# Substitutions in a minibinder against a Brevibacillus DUF3221 protein

The target is a DUF3221 domain-containing protein from Brevibacillus.

Target sequence: MTASLPPITSATKIVVKDSTDALEMLGTSGEVTEVTTTADGHTQLTIKGEKLSDQSVEHITLTLTDDTPIIGTKDNQPIQVDDLEKGAKVFGFYGPKMTRSLPPIAEAVKIVVEKE

Starting binder sequence: SALEAAAKAAVLDAPDNELVDLTVTVDGKTWKGFARKRTDGDVTYYNAFFFYRDPDTGEVEAEFLKGEIDNNS

The two are predicted to dock like this:
Amino acid sequence: MTASLPPITSATKIVVKDSTDALEMLGTSGEVTEVTTTADGHTQLTIKGEKLSDQSVEHITLTLTDDTPIIGTKDNQPIQVDDLEKGAKVFGFYGPKMTRSLPPIAEAVKIVVEKE
Amino acid sequence: SALEAAAKAAVLDAPDNELVDLTVTVDGKTWKGFARKRTDGDVTYYNAFFFYRDPDTGEVEAEFLKGEIDNNS
Repeated sequence: MTASLPPITSATKIVVKDSTDALEMLGTSGEVTEVTTTADGHTQLTIKGEKLSDQSVEHITLTLTDDTPIIGTKDNQPIQVDDLEKGAKVFGFYGPKMTRSLPPIAEAVKIVVEKE
Repeated sequence: SALEAAAKAAVLDAPDNELVDLTVTVDGKTWKGFARKRTDGDVTYYNAFFFYRDPDTGEVEAEFLKGEIDNNS
């Protein structure tokens, strides 16, 4: 058995599909535990709860921009960032790029606010 | 699933990474959500999120979906 193919015994098998993970949208469901504003005027929301996917995290700080959509679950209405309060129940969506802080910081893609 | 099929259909003509809002009714529940697609090499992927707010209780159910889109239109 000498010529069928190069053996895989060299342990050079590469299984990584890193480009896919770089584009994935992540999500966290939970309560807003902190609302802060950066020195340059961007709102940051800290959410603690449950991850929506295996690569998501349970505790995260999301930085919002002027373009970040914020909608409510009742009638899908737009929500002003100034109306987000500590204790609100939200779903936060972000890309896989995060800081290595605790909690990690990522840029928000979209925020959905549960209206009770 | 009906939510998965609707998400894939909604994003087919959209630009990559653009969120597309959609509404899907399944078994008497009307779900609101959004989806986007992204292309990585020769493969197209989608992500979608749907929520349903029960009008009687106010409770929210949510579905977070991801997958590949086949060129199957």

All structures and outcomes are computed rather than measured, with each effect resting on a model's assessment of the predicted interface.

## Design 1: p.Tyr45Gln + p.Phe49Met + p.Arg53Trp

Each design modifies the reference, the best binder so far, which is initially the starting sequence. On binder strand 3, Tyr45 touches target Thr20, and Phe49 lies against target Leu52, Phe91 and Phe93. Binder Arg53 meets target Thr73 and Lys74 and hydrogen-bonds to the backbone of target Lys115.

Under these substitutions, predicted binding is far worse. No reliable complex emerges, so the new contacts are unknown. Removing two aromatic rings may cost hydrophobic packing, but no single change can be blamed.

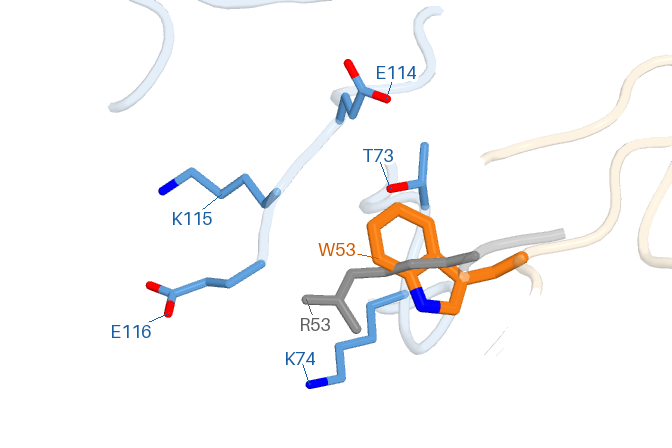
The p.Arg53Trp site, with the old side chain in gray, the new one in orange and target residues, including Thr73, Lys74 and Lys115, in blue. Each close-up shows one of several predicted models, with close polar atoms joined by dashes; some don't hold up in repeat predictions, and the text doesn't count them.

## Design 2: p.Asp40Tyr + p.Tyr45Gln + p.Phe64Leu

Binder Asp40, on strand 2, grazes target Ser19 and Thr20, and binder Tyr45 rests on the latter. On strand 4, Phe64 sits among target Met25, Leu26, Leu52, Ser53 and Phe93.

With this variant, binding is expected to decrease sharply relative to the reference. The model cannot place the binder with confidence. Leucine may underfill the phenylalanine's site, although the other substitutions could also be responsible.

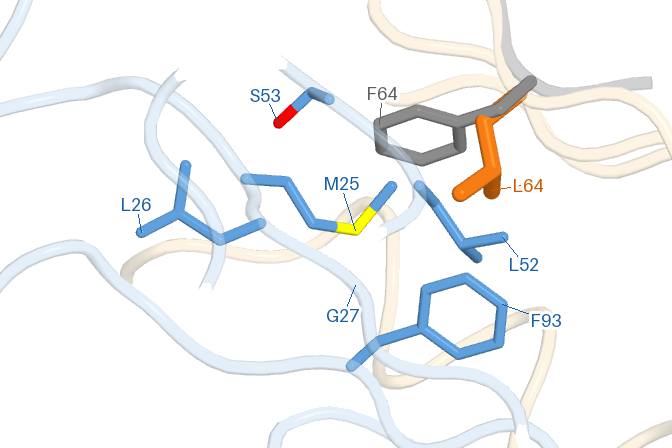
The p.Phe64Leu site, laid onto the reference pose, with target Met25, Leu26, Leu52 and Phe93.

## Design 3: p.Phe34Tyr + p.Tyr45Phe

Binder Phe34, on strand 2, contacts target Met25, Phe93 and Lys110, while binder Tyr45 contacts target Thr20. The first ring gains a hydroxyl and the second loses one.

This binder should bind far less avidly than the reference. Its placement is uncertain. Burying a hydroxyl without a hydrogen-bond partner could be costly at position 34, but the loss at position 45 may matter too.

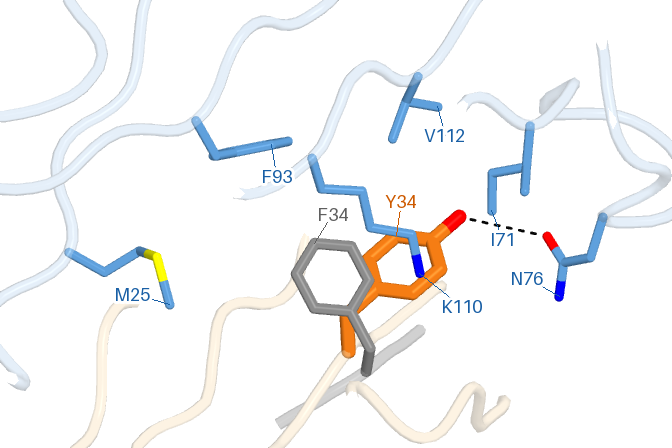
The p.Phe34Tyr site with target Met25, Phe93, Lys110 and their neighbors.

## Design 4: p.Glu18Lys

Binder Glu18 lies in a loop and has no persistent target contact. The substitution reverses its charge.

Under p.Glu18Lys, the predicted affinity moves upward, and this design becomes the reference. Lys18 likewise finds no lasting partner, and binder Arg53 loses its packing against target Lys74. These contacts do not explain the gain, though longer-range electrostatics might.

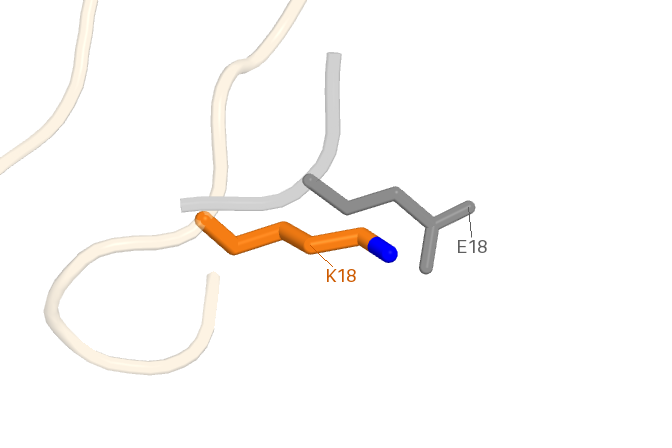
The p.Glu18Lys site, with no target residue near enough to be drawn.

## Design 5: p.Phe34Met + p.Phe49Met + p.Phe64Trp

These three binder phenylalanines all touch target Phe93, and between them they also cover target Met25, Leu26, Leu52 and Phe91.

For this variant, the computed affinity declines steeply. The binder shifts. Its Met34 keeps the old partners, but its Met49 retains only target Phe93. Binder Trp64 touches target Leu26 and Ser53 and hydrogen-bonds to the backbone of target Met25, from which binder Asn47 detaches. New hydrogen bonds from binder Lys32 to target Thr73 and Asn76 apparently cannot offset the disrupted aromatic cluster.

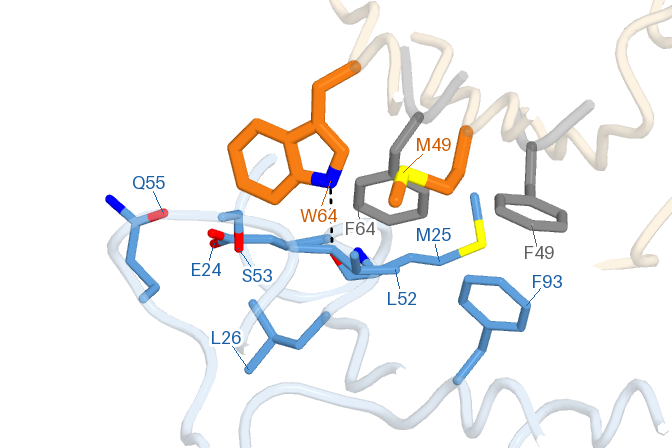
The p.Phe64Trp + p.Phe49Met sites with target Met25, Leu26, Leu52, Ser53 and Phe93.

## Design 6: p.Arg38Thr

Binder Arg38, on strand 2, leans on Leu23 in a target helix.

Under p.Arg38Thr, modelled binding is worse. Threonine still reaches target Leu23, but the binder moves and its Arg53 loses the hydrogen bond to the backbone of target Lys115. Arginine's long, flexible chain may support an alignment that a short, branched one cannot.

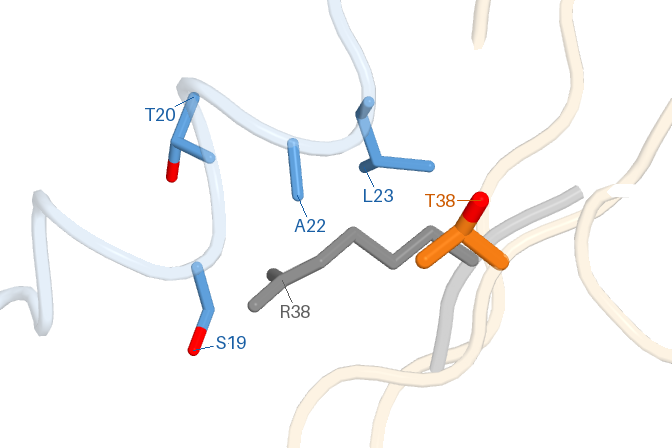
The p.Arg38Thr site with target Ser19, Thr20, Ala22 and Leu23.

## Design 7: p.Asp21Glu + p.Phe34Asp + p.Ala62Leu

Binder Asp21, on strand 1, forms a salt bridge with target Lys110. Binder Phe34 contacts that lysine and target Met25 and Phe93, while binder Ala62, on strand 4, touches target Phe91.

Once these substitutions are made, binding is expected to fall far below that of the reference. No dependable arrangement is found. Placing a carboxylate against hydrophobic residues is a plausible cause, though it is not tested alone.

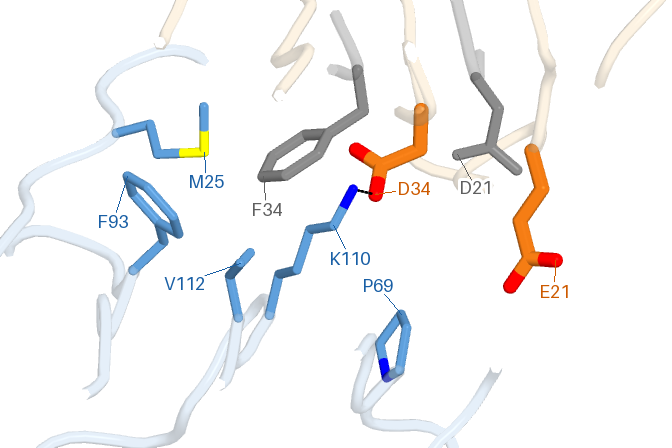
The p.Phe34Asp + p.Asp21Glu sites with target Met25, Phe93, Lys110 and Val112.

## Design 8: p.Tyr45Arg + p.Phe51Ser

On binder strand 3, Tyr45 meets target Thr20, and Phe51 covers target Thr73 and Val112.

The resulting binder should bind much less avidly than the reference. The model settles on no clear complex. Serine probably leaves target Val112 poorly covered, and arginine may be an unsuitable replacement for the tyrosine ring.

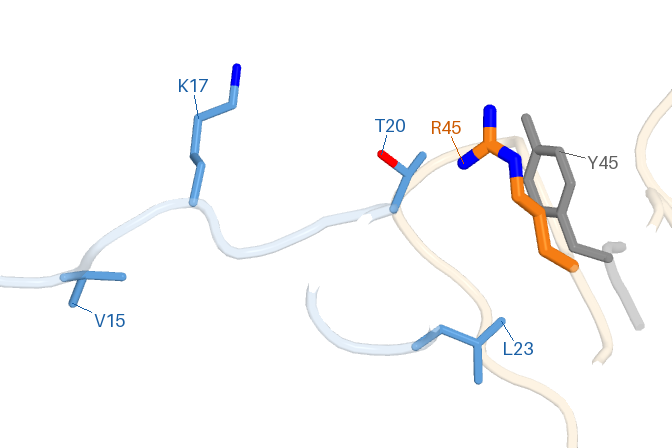
The p.Tyr45Arg site with target Val15, Lys17, Thr20 and Leu23.

## Design 9: p.Lys32Ile

Binder Lys32, on strand 2, lies against target Asn76.

Under p.Lys32Ile, the computed affinity moves sharply downward. Isoleucine preserves that contact, but the binder is repositioned. Its Asn47 gains contact with target Leu23 and loses the backbone hydrogen bond to target Met25, which also parts from binder Phe64. A branched, nonpolar residue beside the polar asparagine seems to unsettle distant parts of the interface.

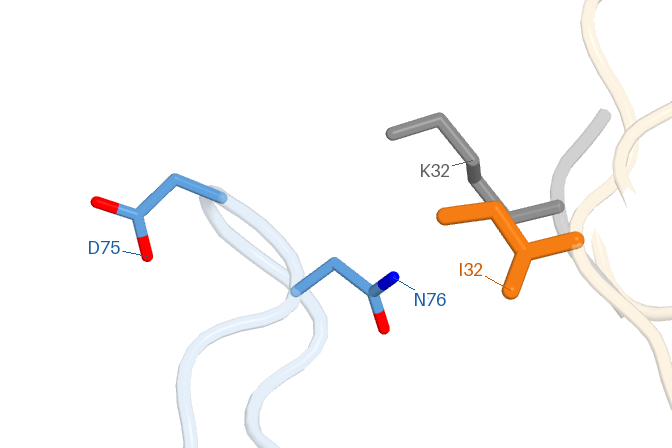
The p.Lys32Ile site with target Asp75 and Asn76.

## Design 10: p.Ser1Gln + p.Arg38Ile + p.Glu63Trp

Binder Arg38 touches target Leu23, whereas the binder's N-terminal Ser1 and strand 4 Glu63 make no regular contact.

For this variant, the predicted affinity declines greatly. The complex is too uncertain to reveal new contacts. Isoleucine, like threonine, may be too short at position 38, although the accompanying changes obscure its role.

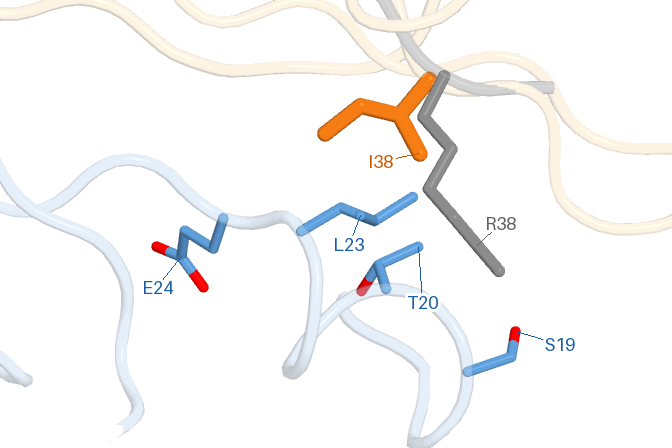
The p.Arg38Ile site, laid onto the reference pose, with target Ser19, Thr20, Leu23 and Glu24.

## Design 11: p.Glu4Asp + p.Arg38Phe + p.Ala48Val

Binder Glu4, in helix 1, has no stable target partner. Binder Arg38 contacts target Leu23, and binder Ala48, on strand 3, just brushes target Met25.

Under these substitutions, computed binding is much worse. The binder shifts, with its Phe38 still on target Leu23 and its Val48 making no lasting contact. Binder Asn47 transfers both its packing and its backbone hydrogen bond from target Met25 to target Leu23, which suggests a less favorable alignment.

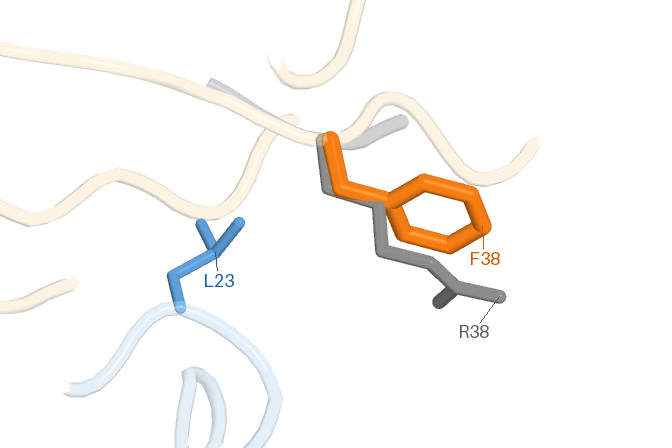
The p.Arg38Phe site with target Leu23, the old binder laid onto the new pose.

## Design 12: p.Lys32Ile + p.Glu63Lys

The change at binder Lys32, which touches target Asn76, is now paired with a charge reversal at binder Glu63, which lacks a steady partner.

With this pair, binding is expected to decrease markedly relative to the reference. Ile32 keeps the contact, but the binder shifts, and target Met25 again loses its hydrogen bond with binder Asn47 and its packing with binder Phe64. The resemblance to design 9 suggests that p.Lys32Ile is enough to account for the loss.

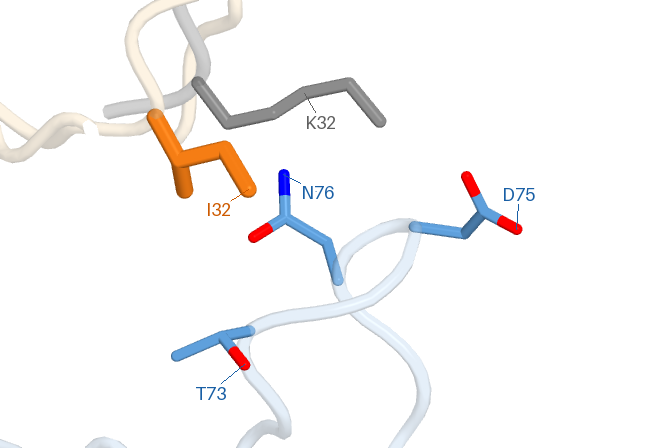
The p.Lys32Ile site with target Thr73, Asp75 and Asn76.

## Design 13: p.Phe64Trp

Binder Phe64, surrounded by target Met25, Leu26, Leu52, Ser53 and Phe93, is here replaced alone.

The binder with p.Phe64Trp should bind far less avidly than the reference. Tryptophan exchanges target Ser53 for target Gly27 and keeps the other partners, while the binder is displaced. The larger indole probably cannot fit without disturbing the surrounding packing.

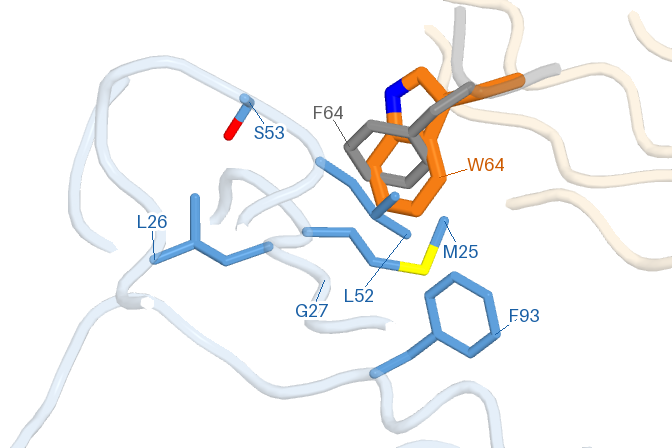
The p.Phe64Trp site with target Met25, Leu26, Gly27, Leu52, Ser53 and Phe93.

## Design 14: p.Arg36His + p.Phe49Trp + p.Glu68His

Binder Arg36, on strand 2, skims target Glu24, Met25 and Val109. Binder Phe49 contacts target Leu52, Phe91 and Phe93, and binder Glu68, on strand 4, has no consistent contact.

Under this combination, the modelled affinity moves far downward. No trustworthy binding geometry results. Tryptophan may crowd the target's phenylalanines, but its effect cannot be separated from those of the histidines.

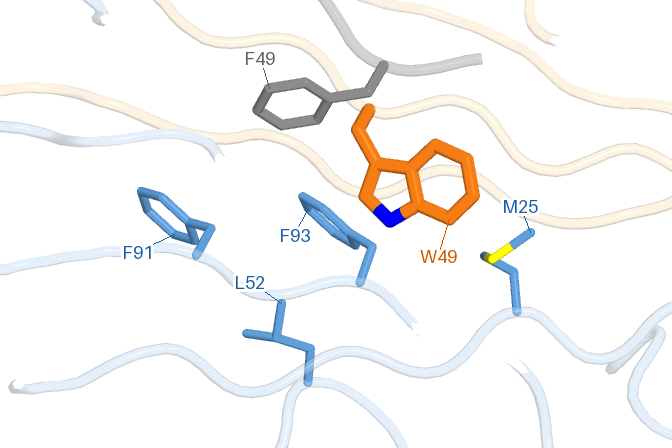
The p.Phe49Trp site with target Met25, Leu52, Phe91 and Phe93.

## Design 15: p.Asp21Glu + p.Arg38Ala

Binder Asp21 pairs with the charge of target Lys110, and binder Arg38 rests on target Leu23.

For this variant, the expected affinity declines severely. The binder's position is unresolved. Alanine removes most of arginine's reach, and glutamate, although still negative, may be too long for the existing salt bridge.

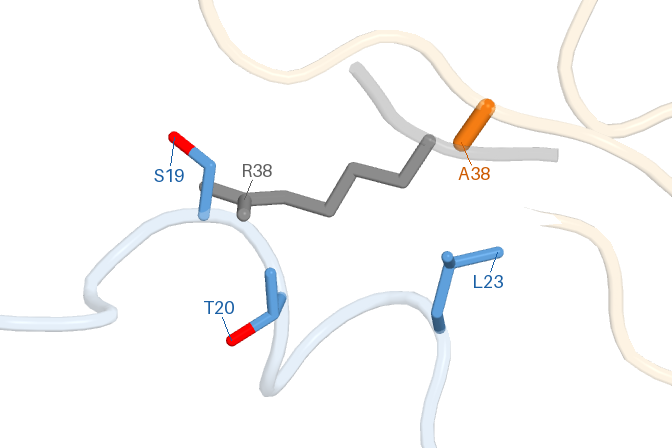
The p.Arg38Ala site with target Ser19, Thr20 and Leu23.

## Design 16: p.Asp40Gly + p.Phe51Trp + p.Val60Ile

In the reference, binder Asp40 has no sustained contact, and binder Phe51 touches target Thr73 and Val112. Binder Val60, on strand 4, meets target Thr73, Phe91 and Glu114.

Under these substitutions, predicted binding is better, and all three enter the reference. Binder Trp51 keeps the old partners, adds target Ile71 and Asn76, and hydrogen-bonds to the backbone of target Thr73. Binder Ile60 retains valine's contacts, and binder Gly40 grazes target Leu23. As the binder shifts, its Lys32 leaves target Asn76, and its Arg53 moves from target Thr73 to the like-charged target Lys74. The indole's broader surface and NH donor plausibly drive the gain, though no variant isolates them.

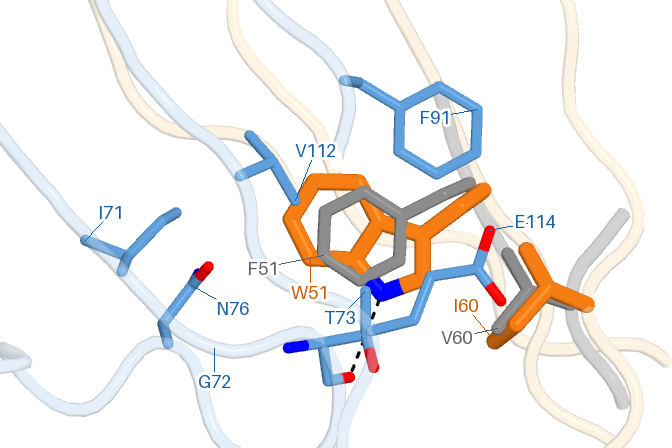
The p.Phe51Trp + p.Val60Ile sites with target Ile71, Thr73, Asn76, Phe91, Val112 and Glu114.

## Design 17: p.Phe49Tyr + p.Gly58Arg

Binder Phe49 sits against target Leu52, Phe91 and Phe93, while binder Gly58, on strand 4, has no regular partner.

Once both are replaced, binding is expected to drop steeply relative to the reference. The model yields no convincing complex. The nonpolar patch may not tolerate a hydroxyl, or the binder's backbone may need glycine's flexibility.

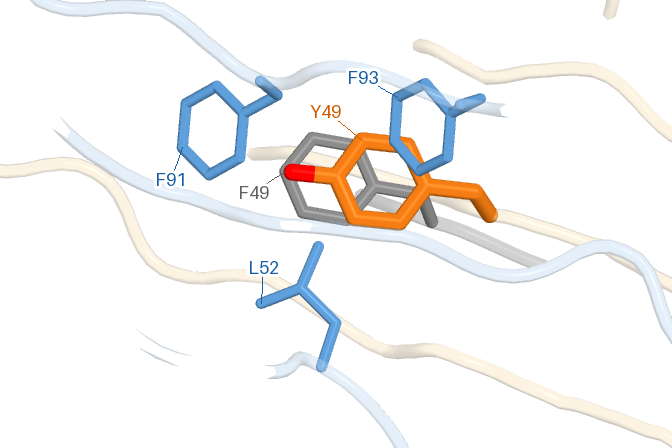
The p.Phe49Tyr site with target Leu52, Phe91 and Phe93.

## Design 18: p.Ile60Val + p.Ala62Tyr

Binder Ile60, which contacts target Thr73, Phe91 and Glu114, reverts to valine. Nearby, binder Ala62 touches only target Phe91.

This binder should bind more avidly than the reference, which it replaces. Its Tyr62 spans target Leu52 and Phe91, while its Val60 gives up target Phe91 and its Phe49 gives up target Leu52. Binder Trp51 trades its hydrogen bond to target Thr73 and its packing on target Asn76 for a hydrogen bond to that asparagine, which binder Lys32 touches again. The tyrosine probably fills space that alanine leaves open, although the reversion may contribute.

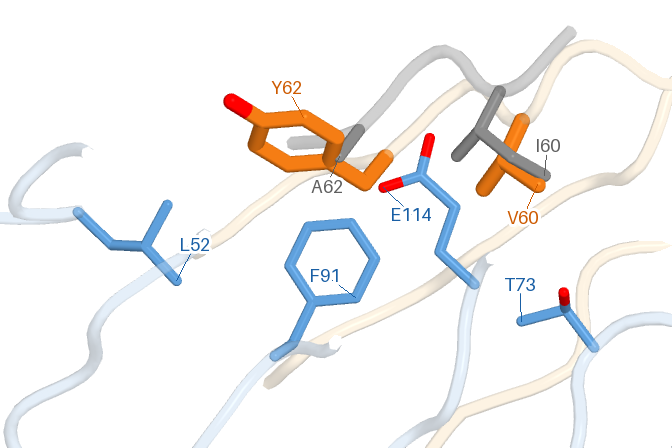
The p.Ile60Val + p.Ala62Tyr sites with target Leu52, Thr73, Phe91 and Glu114.

## The binder with p.Glu18Lys + p.Asp40Gly + p.Phe51Trp + p.Ala62Tyr

Design 18 is the best overall. Its interface is modelled with confidence, and it is predicted to bind far better than the starting binder.

Final binder sequence: SALEAAAKAAVLDAPDNKLVDLTVTVDGKTWKGFARKRTGGDVTYYNAFFWYRDPDTGEVEYEFLKGEIDNNS

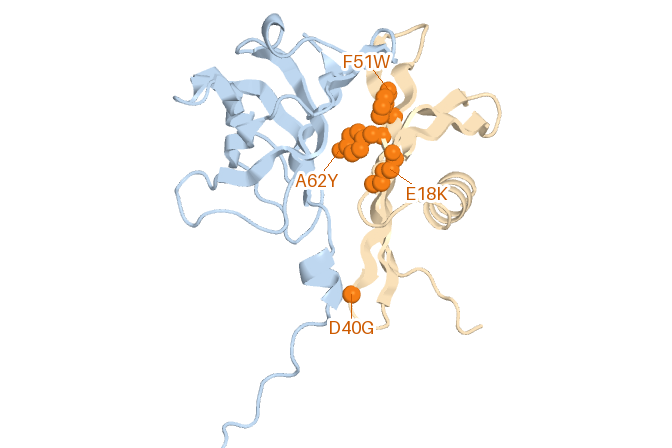
The whole final complex, with the target in pale blue, the binder in pale orange and the side chains that differ from the start as orange spheres.

The predictions favor an aromatic binder face over target Met25, Leu52, Phe91 and Phe93, with phenylalanine at binder positions 34, 49 and 64. Larger rings appear welcome at positions 51 and 62, as tryptophan and tyrosine respectively, although each arrives with other substitutions.

Around this core, the favored binder keeps Asn47 hydrogen-bonded to the backbone of target Met25, and its Asp21 and Lys66 form salt bridges with target Lys110 and Glu24, respectively. It retains long, basic side chains at position 32, beside target Asn76, and position 38, beside target Ala22 and Leu23. Its Tyr45 covers target Thr20, Leu23 and Glu24. Lysine is preferred to glutamate at binder position 18 despite having no steady contact.

The predictions argue most directly against tryptophan at binder position 64, isoleucine at 32 and, less strongly, threonine at 38. Evidence from combined substitutions also discourages replacing binder Phe34, Tyr45 or Phe49, even with a closely related ring.